User: The target is a SpoVT-AbrB domain-containing protein from unclassified Euryarchaeota, possibly just one domain of it, and the binder is a nanobody.

Target sequence: MEELKCVCGKTAKQVNDIKYKGLKFNGWRCKCGQEMVDPYQANLYLKFEKLKKEGKTSVRARRVGNTLVVSIPKILRTLFGIKEGADLDFKLDKKGIIIECD

Starting nanobody: QVQLQESGGGLVQAGGSLRLSCAASGNLSSIAQVGWYRQAPGKEREFVAAIFPGGATKYADSVKGRFTISRDNAKNTVYLQMNSLKPEDTAVYYCASYFPDYWGQGTQVTVSS

Predicted starting complex, target first:
């Protein structure tokens, strides 16, 4: 794991629970409280937010046999590390369906 | 409030150099994480380089050895020194800060063959 030197002089540890824009990201945290975010992951989030504001994050359900399917957009697959063959869990929410990644 | 302003872009021949600046106005401190990103016509925006509060840096593989990111705390400015430029480096370059979260408007870099 790559280490990052903090402004306080200590080494920040790599973590996966940096809160950024209401989500959890990979990044680094120092004992002094300084937090840093993975810039690749942050860029992906910002690209998704731009697409959302432009109305470009909708997908259309499609029929395959007796089943409806939706595509998971590439940006979301990359952001959450979803690979072919992954097991995904559905959860219910008042506003719809949440897909949880393991 | 903080605003980021990129400058230093322009037209340059292949093999040439440019230095981009990302100047912060307002209360952005030297402890902010700052990154450079670029977007070429018809392509996805991609990461170029980042400098972290403690001075550590990260680079995309495509620019390692050619680009150097640095920070001048006294001027509240982050630089991207771009050497050995190639036509594929042609893009709009954006700087961004994190914690707090700000973006610049971009500066065009065009590398002619």

What is the site like?

Advisor: It spans target strands carrying Leu4, Lys5, Tyr20 and Gln34 to Val37, and a helical stretch from Pro39 to Lys50. Numbering is sequential along each chain, not an antibody scheme. All structures and binding changes here are computed, and none is confirmed by measurement.

User: What happens with Y59N and F99V together?

Advisor: The binder's Tyr59 in CDR2 grazes target Tyr40, while Phe99 in CDR3 lies against target Ile18, Tyr20, Glu35, Met36 and Val37. The pair is computed to be unfavorable, with no reliable placement. Valine may be too short for that broad patch, though Y59N could also contribute.

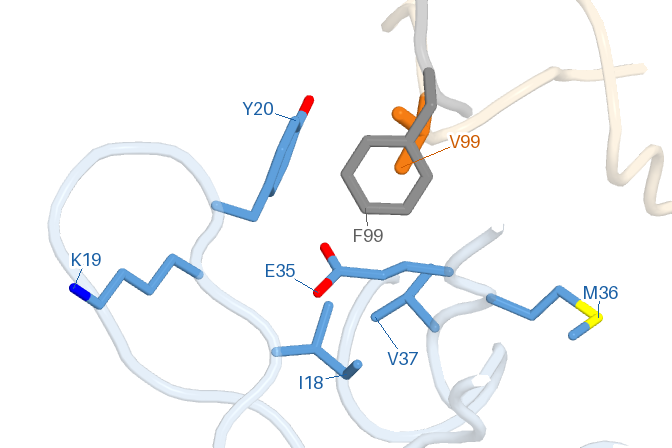
F99V beside target Ile18, Tyr20 and Glu35 to Val37, with the old side chain gray, the new one orange and target residues blue. Here and below, any dashes link polar atoms that lie close in one sampled model; the text follows the consensus of the predictions, so the two can differ.

User: And I31Y with D101N?

Advisor: Ile31 in CDR1 touches target Val7. Asp101 in CDR3 rests on target Tyr20, hydrogen-bonds to it and forms a salt bridge with Lys21. This candidate is computed to be unfavorable. Its pose is uncertain, so the added bulk and lost charge cannot be told apart.

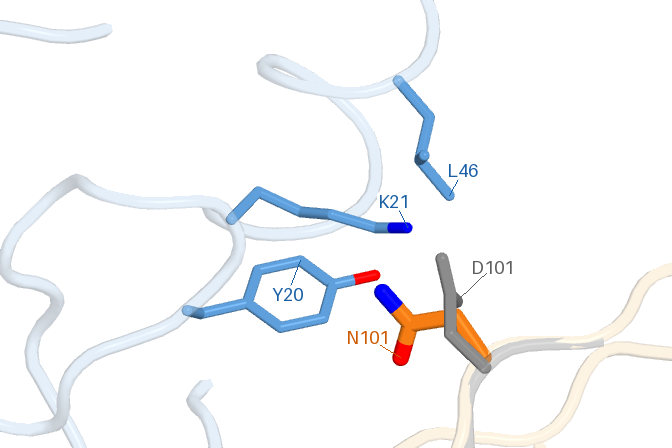
D101N, laid onto the earlier pose, near target Tyr20, Lys21 and Leu46.

User: What about Q33V, F52L and G54Q?

Advisor: Gln33 in CDR1 contacts target Val37 and hydrogen-bonds to its backbone. In CDR2, Phe52 covers target Leu4, Trp28, Met36 and Pro39, and Gly54 makes a backbone-to-backbone bond with target Lys5. The computed effect is unfavorable, and no dependable pose emerges. Losing the glutamine amide, losing the ring or crowding position 54 could each explain it.

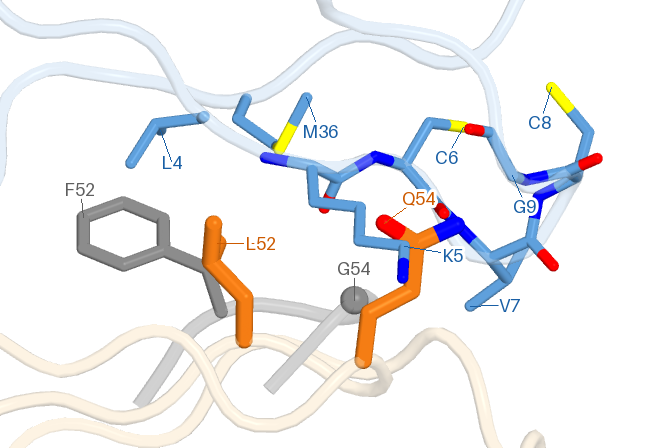
F52L and G54Q, laid onto the earlier pose, near target Leu4, Lys5 and Met36.

User: What does D101Y do alone?

Advisor: It replaces the aspartate that engages target Tyr20 and Lys21, and is computed to be unfavorable. The binder cannot be placed with confidence, but a large ring may simply not fit here.

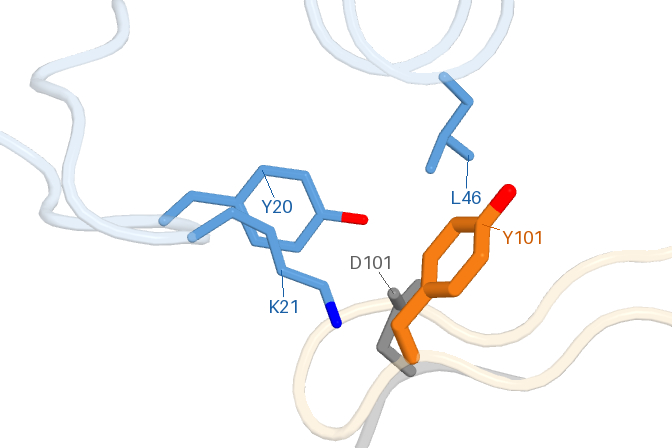
D101Y, laid onto the earlier pose, near target Tyr20, Lys21 and Leu46.

User: How do P53L and K58W fare?

Advisor: Both are in CDR2, where Pro53 meets target Gln34 and Met36, and Lys58 pairs with target Glu2 and leans on Trp28. Together they are computed to be unfavorable. Without a trustworthy pose, altered loop shape and tryptophan's bulk are only possible causes.

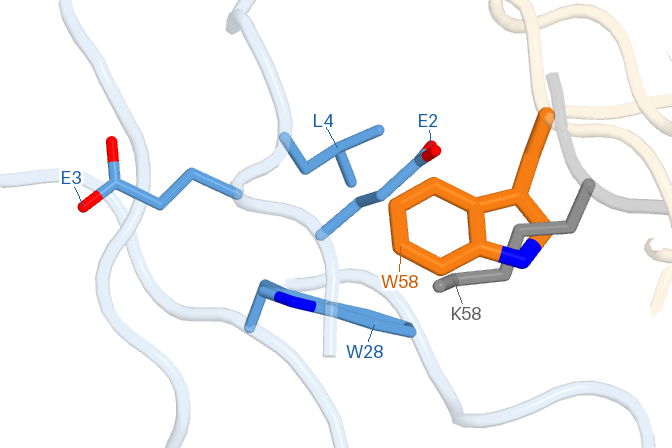
K58W near target Glu2, Leu4 and Trp28.

User: And G54P, K58S and Y59T?

Advisor: These replace the glycine bonded to target Lys5, the lysine reaching Glu2 and Trp28, and the tyrosine skimming Tyr40. The prediction is unfavorable, with no settled binding position. Proline restricts the backbone and lacks an amide hydrogen, which might disturb the Lys5 bond, but its effect is not isolated.

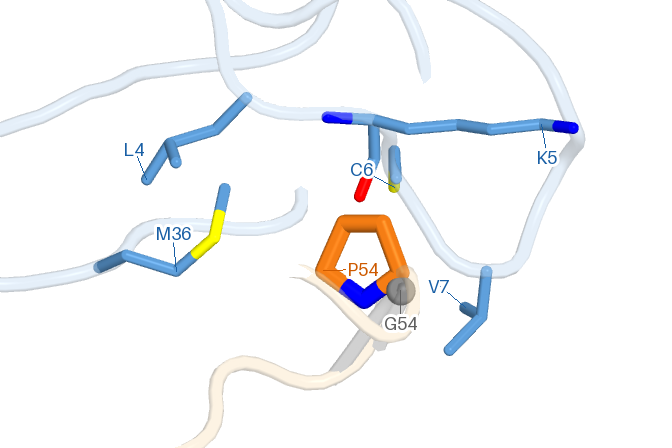
G54P, laid onto the earlier pose, near target Leu4, Lys5 and Cys6.

User: What comes of Y98M with D101G?

Advisor: Tyr98 in CDR3 touches target Tyr20, Val37 and Ala42, and Asp101 engages Tyr20 and Lys21. The pair is computed to be favorable and becomes the best design so far.

Met98 keeps the tyrosine's partners and adds target Tyr45 and Leu46. Gly101 gives up the salt bridge but bonds to Tyr20 through its backbone. In the framework, Arg45 gains a hydrogen bond to target Asn43, and Trp103 reaches target Lys50. A flexible methionine beside a tiny neighbor probably lets CDR3 settle against the helix, though neither mutation can claim sole credit.

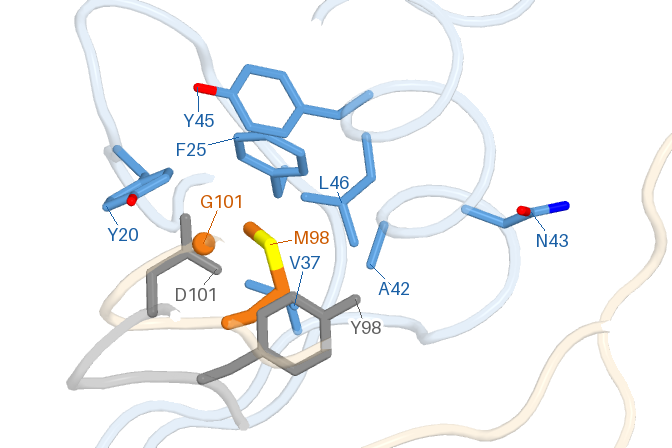
Y98M and D101G among target Tyr20, Val37, Ala42, Tyr45 and Leu46.

User: Building on that, what does P100F do?

Advisor: Pro100 in CDR3 only brushes target Tyr20. The mutation is computed to be roughly neutral and is not kept. Phe100 finds no lasting partner. Met98 gains target Phe25, but Phe99 loses target Val37 and Gly101 loses its Tyr20 bond, so the shifts may cancel.

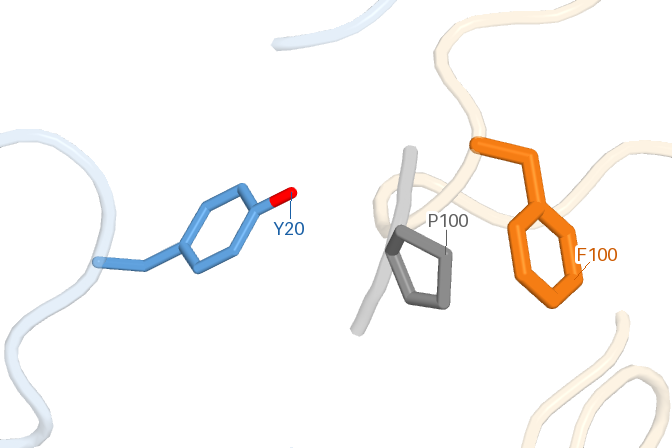
P100F near target Tyr20.

User: And A56D?

Advisor: Ala56 in CDR2 makes only slight contact with target Leu4 and Lys5. Aspartate is computed to be favorable and joins the best design so far. It sits against both residues and hydrogen-bonds to the Lys5 backbone. Its short carboxylate side chain likely anchors this strand edge, perhaps helped by the lysine's positive charge.

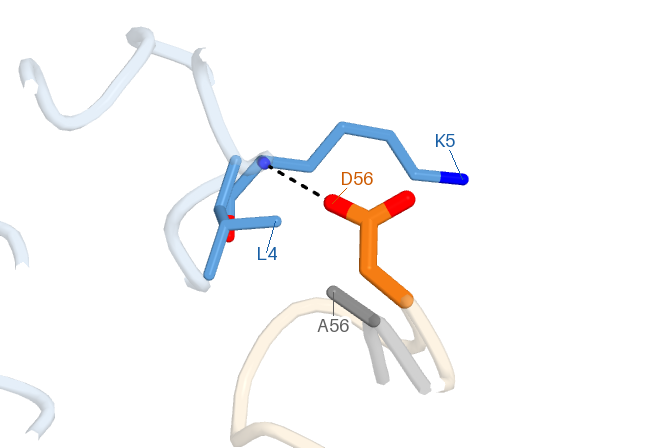
A56D beside target Leu4 and Lys5.

User: What about D56N, S97L and P100T?

Advisor: Asp56 holds target Leu4 and Lys5, while in CDR3 Ser97 grazes target Leu46 and Pro100 grazes Tyr20. This combination is computed to be strongly unfavorable and yields no credible pose. Neutralizing the aspartate may matter, as may crowding CDR3.

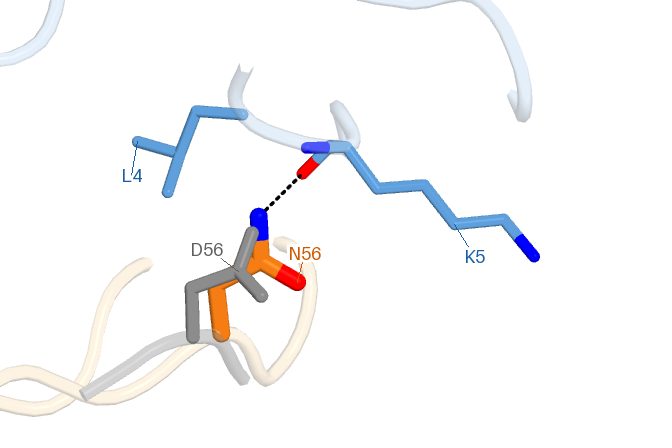
D56N beside target Leu4 and Lys5.

User: How does P100F behave with Asp56 present?

Advisor: Pro100 still only skims target Tyr20, and the computed result is essentially no change, so proline stays. Met98 picks up target Phe25 and Trp103 bonds to the backbone of target Leu46, but the new ring has no steady partner, which may be why nothing is gained.

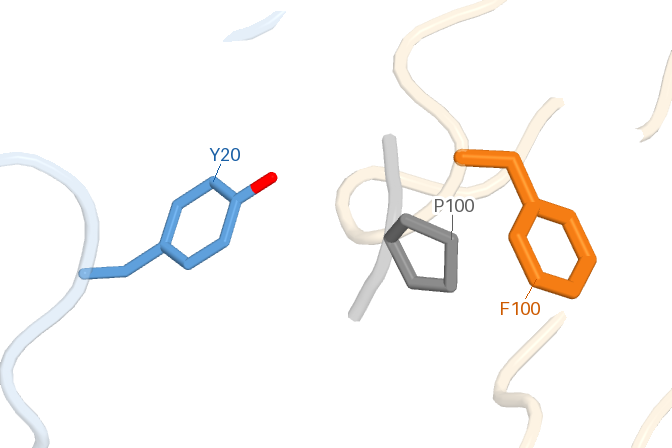
P100F with target Tyr20.

User: And S30R?

Advisor: Ser30 in CDR1 has no persistent target contact. The swap is computed to be about neutral and is not adopted. Arginine makes no stable contact either, suggesting this position lies outside the interface.

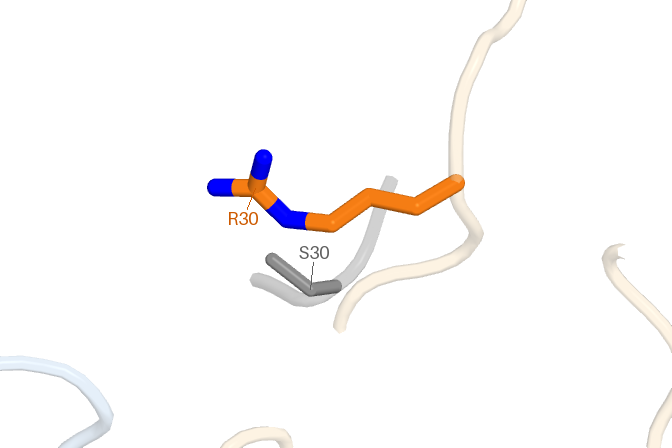
S30R, with the old binder laid onto the new pose and no target residue close enough to draw.

User: What happens with P53S, M98N and P100L?

Advisor: Pro53 touches target Gln34 and Met36, Met98 spans target Tyr20, Val37, Ala42, Tyr45 and Leu46, and Pro100 lies at the edge of Tyr20. The set is computed to be unfavorable.

Ser53 hydrogen-bonds to Gln34, and Leu100 moves onto Tyr20, Tyr45 and Leu46, but Asn98 drops out of contact. A short, polar asparagine probably suits this hydrophobic patch poorly, and the leucine apparently cannot compensate.

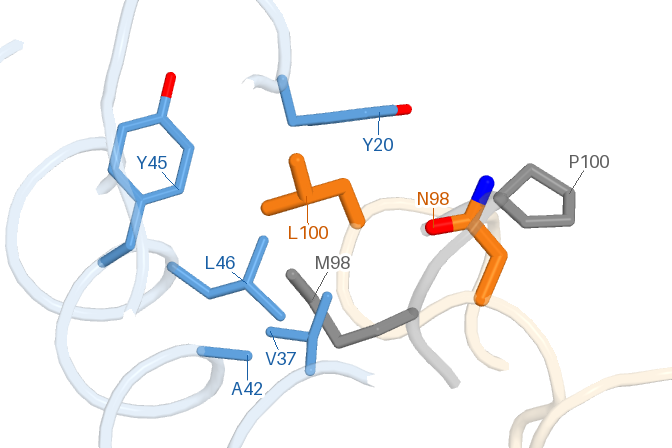
M98N and P100L near target Tyr20, Val37, Ala42, Tyr45 and Leu46.

User: And I31E with F52W?

Advisor: Ile31 now rests on target Gln34 and bonds to it through its own backbone, while Phe52 covers target Leu4, Trp28, Met36 and Pro39. Here the computed change is strongly unfavorable. The pose shifts, neither new residue keeps a steady contact, and Pro53 and Lys58 lose target Gln34 and Pro39, respectively. Tryptophan may be too large for the hollow, although the new charge could share the blame.

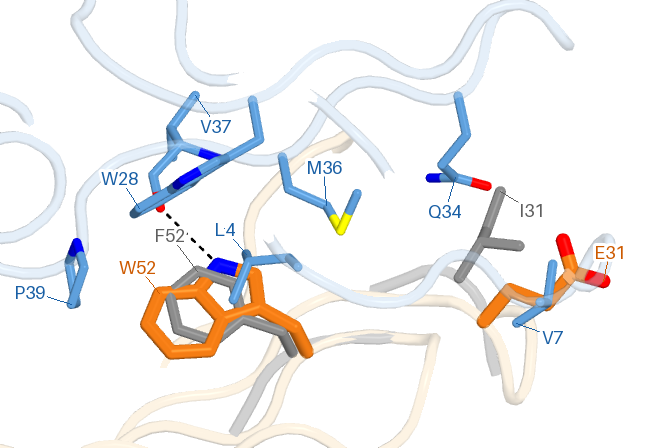
F52W and I31E near target Leu4, Trp28, Gln34, Met36 and Pro39.

User: What do S30R, F99L and G101A do together?

Advisor: Ser30 is clear of the target, Phe99 lies on target Ile18, Tyr20 and Glu35 to Val37, and Gly101 now only brushes Tyr20. They are computed to be favorable, and all three enter the best design so far.

Leu99 keeps the phenylalanine's partners except Ile18. Ala101 nestles against Tyr20 and makes a backbone hydrogen bond to it. The binder's Ala96, Met98 and Trp103 gain target Leu46, Phe25 and Glu49, respectively. Arg30 still touches nothing and was neutral alone, so a snugger CDR3 is the likely cause.

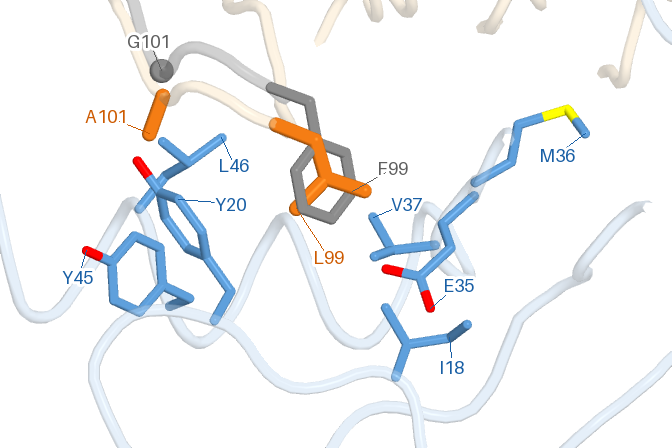
F99L and G101A near target Ile18, Tyr20 and Glu35 to Val37.

User: From there, what about D56N with P100D?

Advisor: Asp56 contacts target Leu4 and Lys5 and bonds to the Lys5 backbone, while Pro100 skims target Tyr20. The pair is computed to be markedly unfavorable.

Asn56 keeps the hydrogen bond and Leu4 but no longer rests against Lys5. Asp100 bonds to Tyr20 and CDR3 rearranges: Leu99 gains target Phe25, Ala42 and Tyr45, while Met98 loses Tyr20 and Phe25, and Ala96 loses Leu46. Either removing the charge at 56 or adding one beside the hydrophobic patch could be responsible.

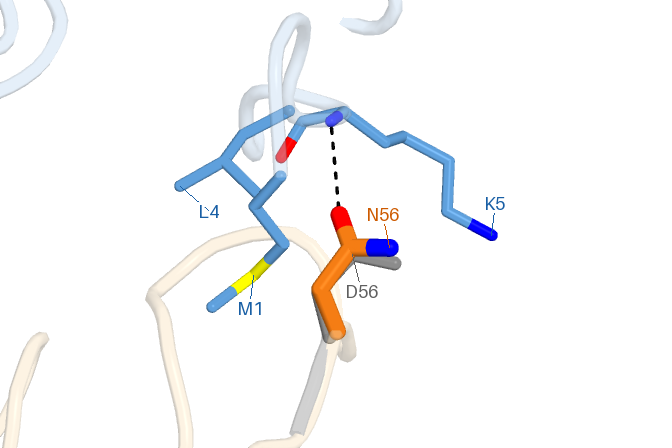
D56N near target Met1, Leu4 and Lys5.

User: And D56R with L99I?

Advisor: Asp56 sits at target Leu4 and Lys5, and Leu99 against target Tyr20 and Glu35 to Val37. A large unfavorable change is computed, with no reliable pose. Arginine might be repelled by Lys5, and isoleucine, which like valine branches near the backbone, might fit poorly at 99.

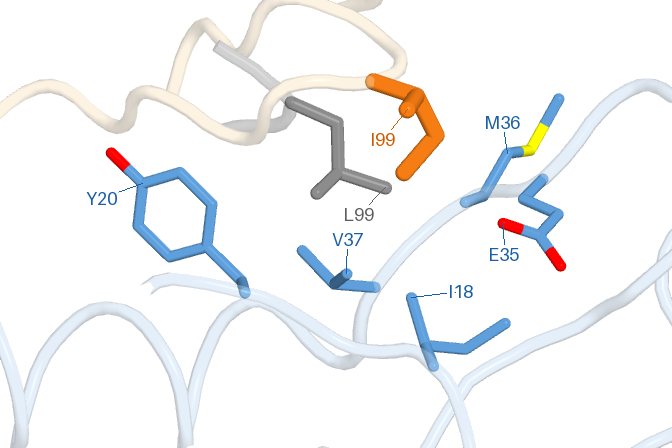
L99I near target Ile18, Tyr20 and Glu35 to Val37.

User: What does D56I do by itself?

Advisor: It replaces the aspartate that touches target Leu4 and bonds to the Lys5 backbone, and is computed to be strongly unfavorable. Ile56 contacts Lys5 and Cys6 without that bond. Lys58 regains target Glu2 and Trp28, and Trp103 reaches target Lys53, but the binder's Tyr37 loses target Leu46 and Leu99 loses Met36. The strand edge seems to prefer a small acidic partner to hydrophobic bulk.

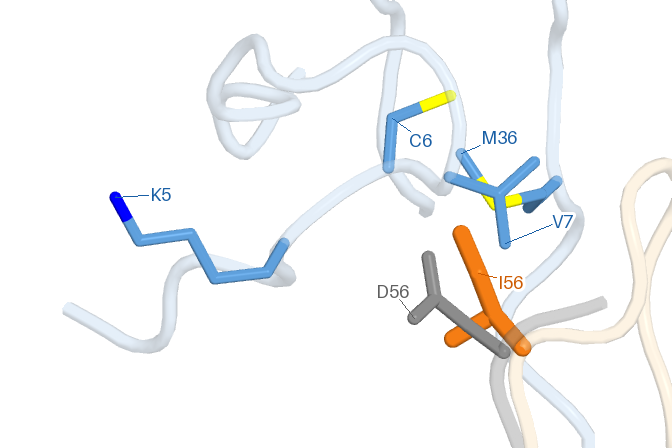
D56I, with the old binder laid onto the new pose, near target Lys5, Cys6, Val7 and Met36.

User: Which design is best overall, and what does this target want?

Advisor: The best carries S30R, A56D, Y98M, F99L and D101A. Its predicted binding is far more favorable than the starting nanobody's, with a moderately confident interface.

Final sequence: QVQLQESGGGLVQAGGSLRLSCAASGNLSRIAQVGWYRQAPGKEREFVAAIFPGGDTKYADSVKGRFTISRDNAKNTVYLQMNSLKPEDTAVYYCASMLPAYWGQGTQVTVSS

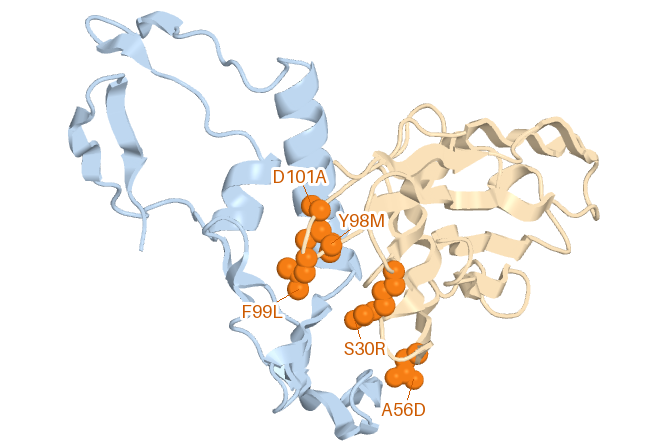
The final complex, with the target pale blue, the binder pale orange and side chains that differ from the start as orange spheres.

The predictions favor a compact, hydrophobic CDR3: flexible methionine at 98 reaching from target Tyr20 and Phe25 to the helix, leucine at 99 against Glu35 to Val37, and a small residue at 101 whose backbone bonds to Tyr20. In CDR2 they favor aspartate at 56 beside target Lys5, with Phe52 and Pro53 retained against Met36. The binder's Gln33 bonds to the target Val37 backbone, and framework Tyr37, Glu44, Arg45, Phe47 and Trp103 hold the target helix, though these framework positions were never varied.

The clearest things to avoid, judging by single mutations, are isoleucine at 56 and tyrosine at 101. Combined mutations also caution against asparagine or arginine at 56, asparagine at 98, valine or isoleucine at 99, and resizing Phe52. Arginine at 30 or phenylalanine at 100 brings no predicted gain alone.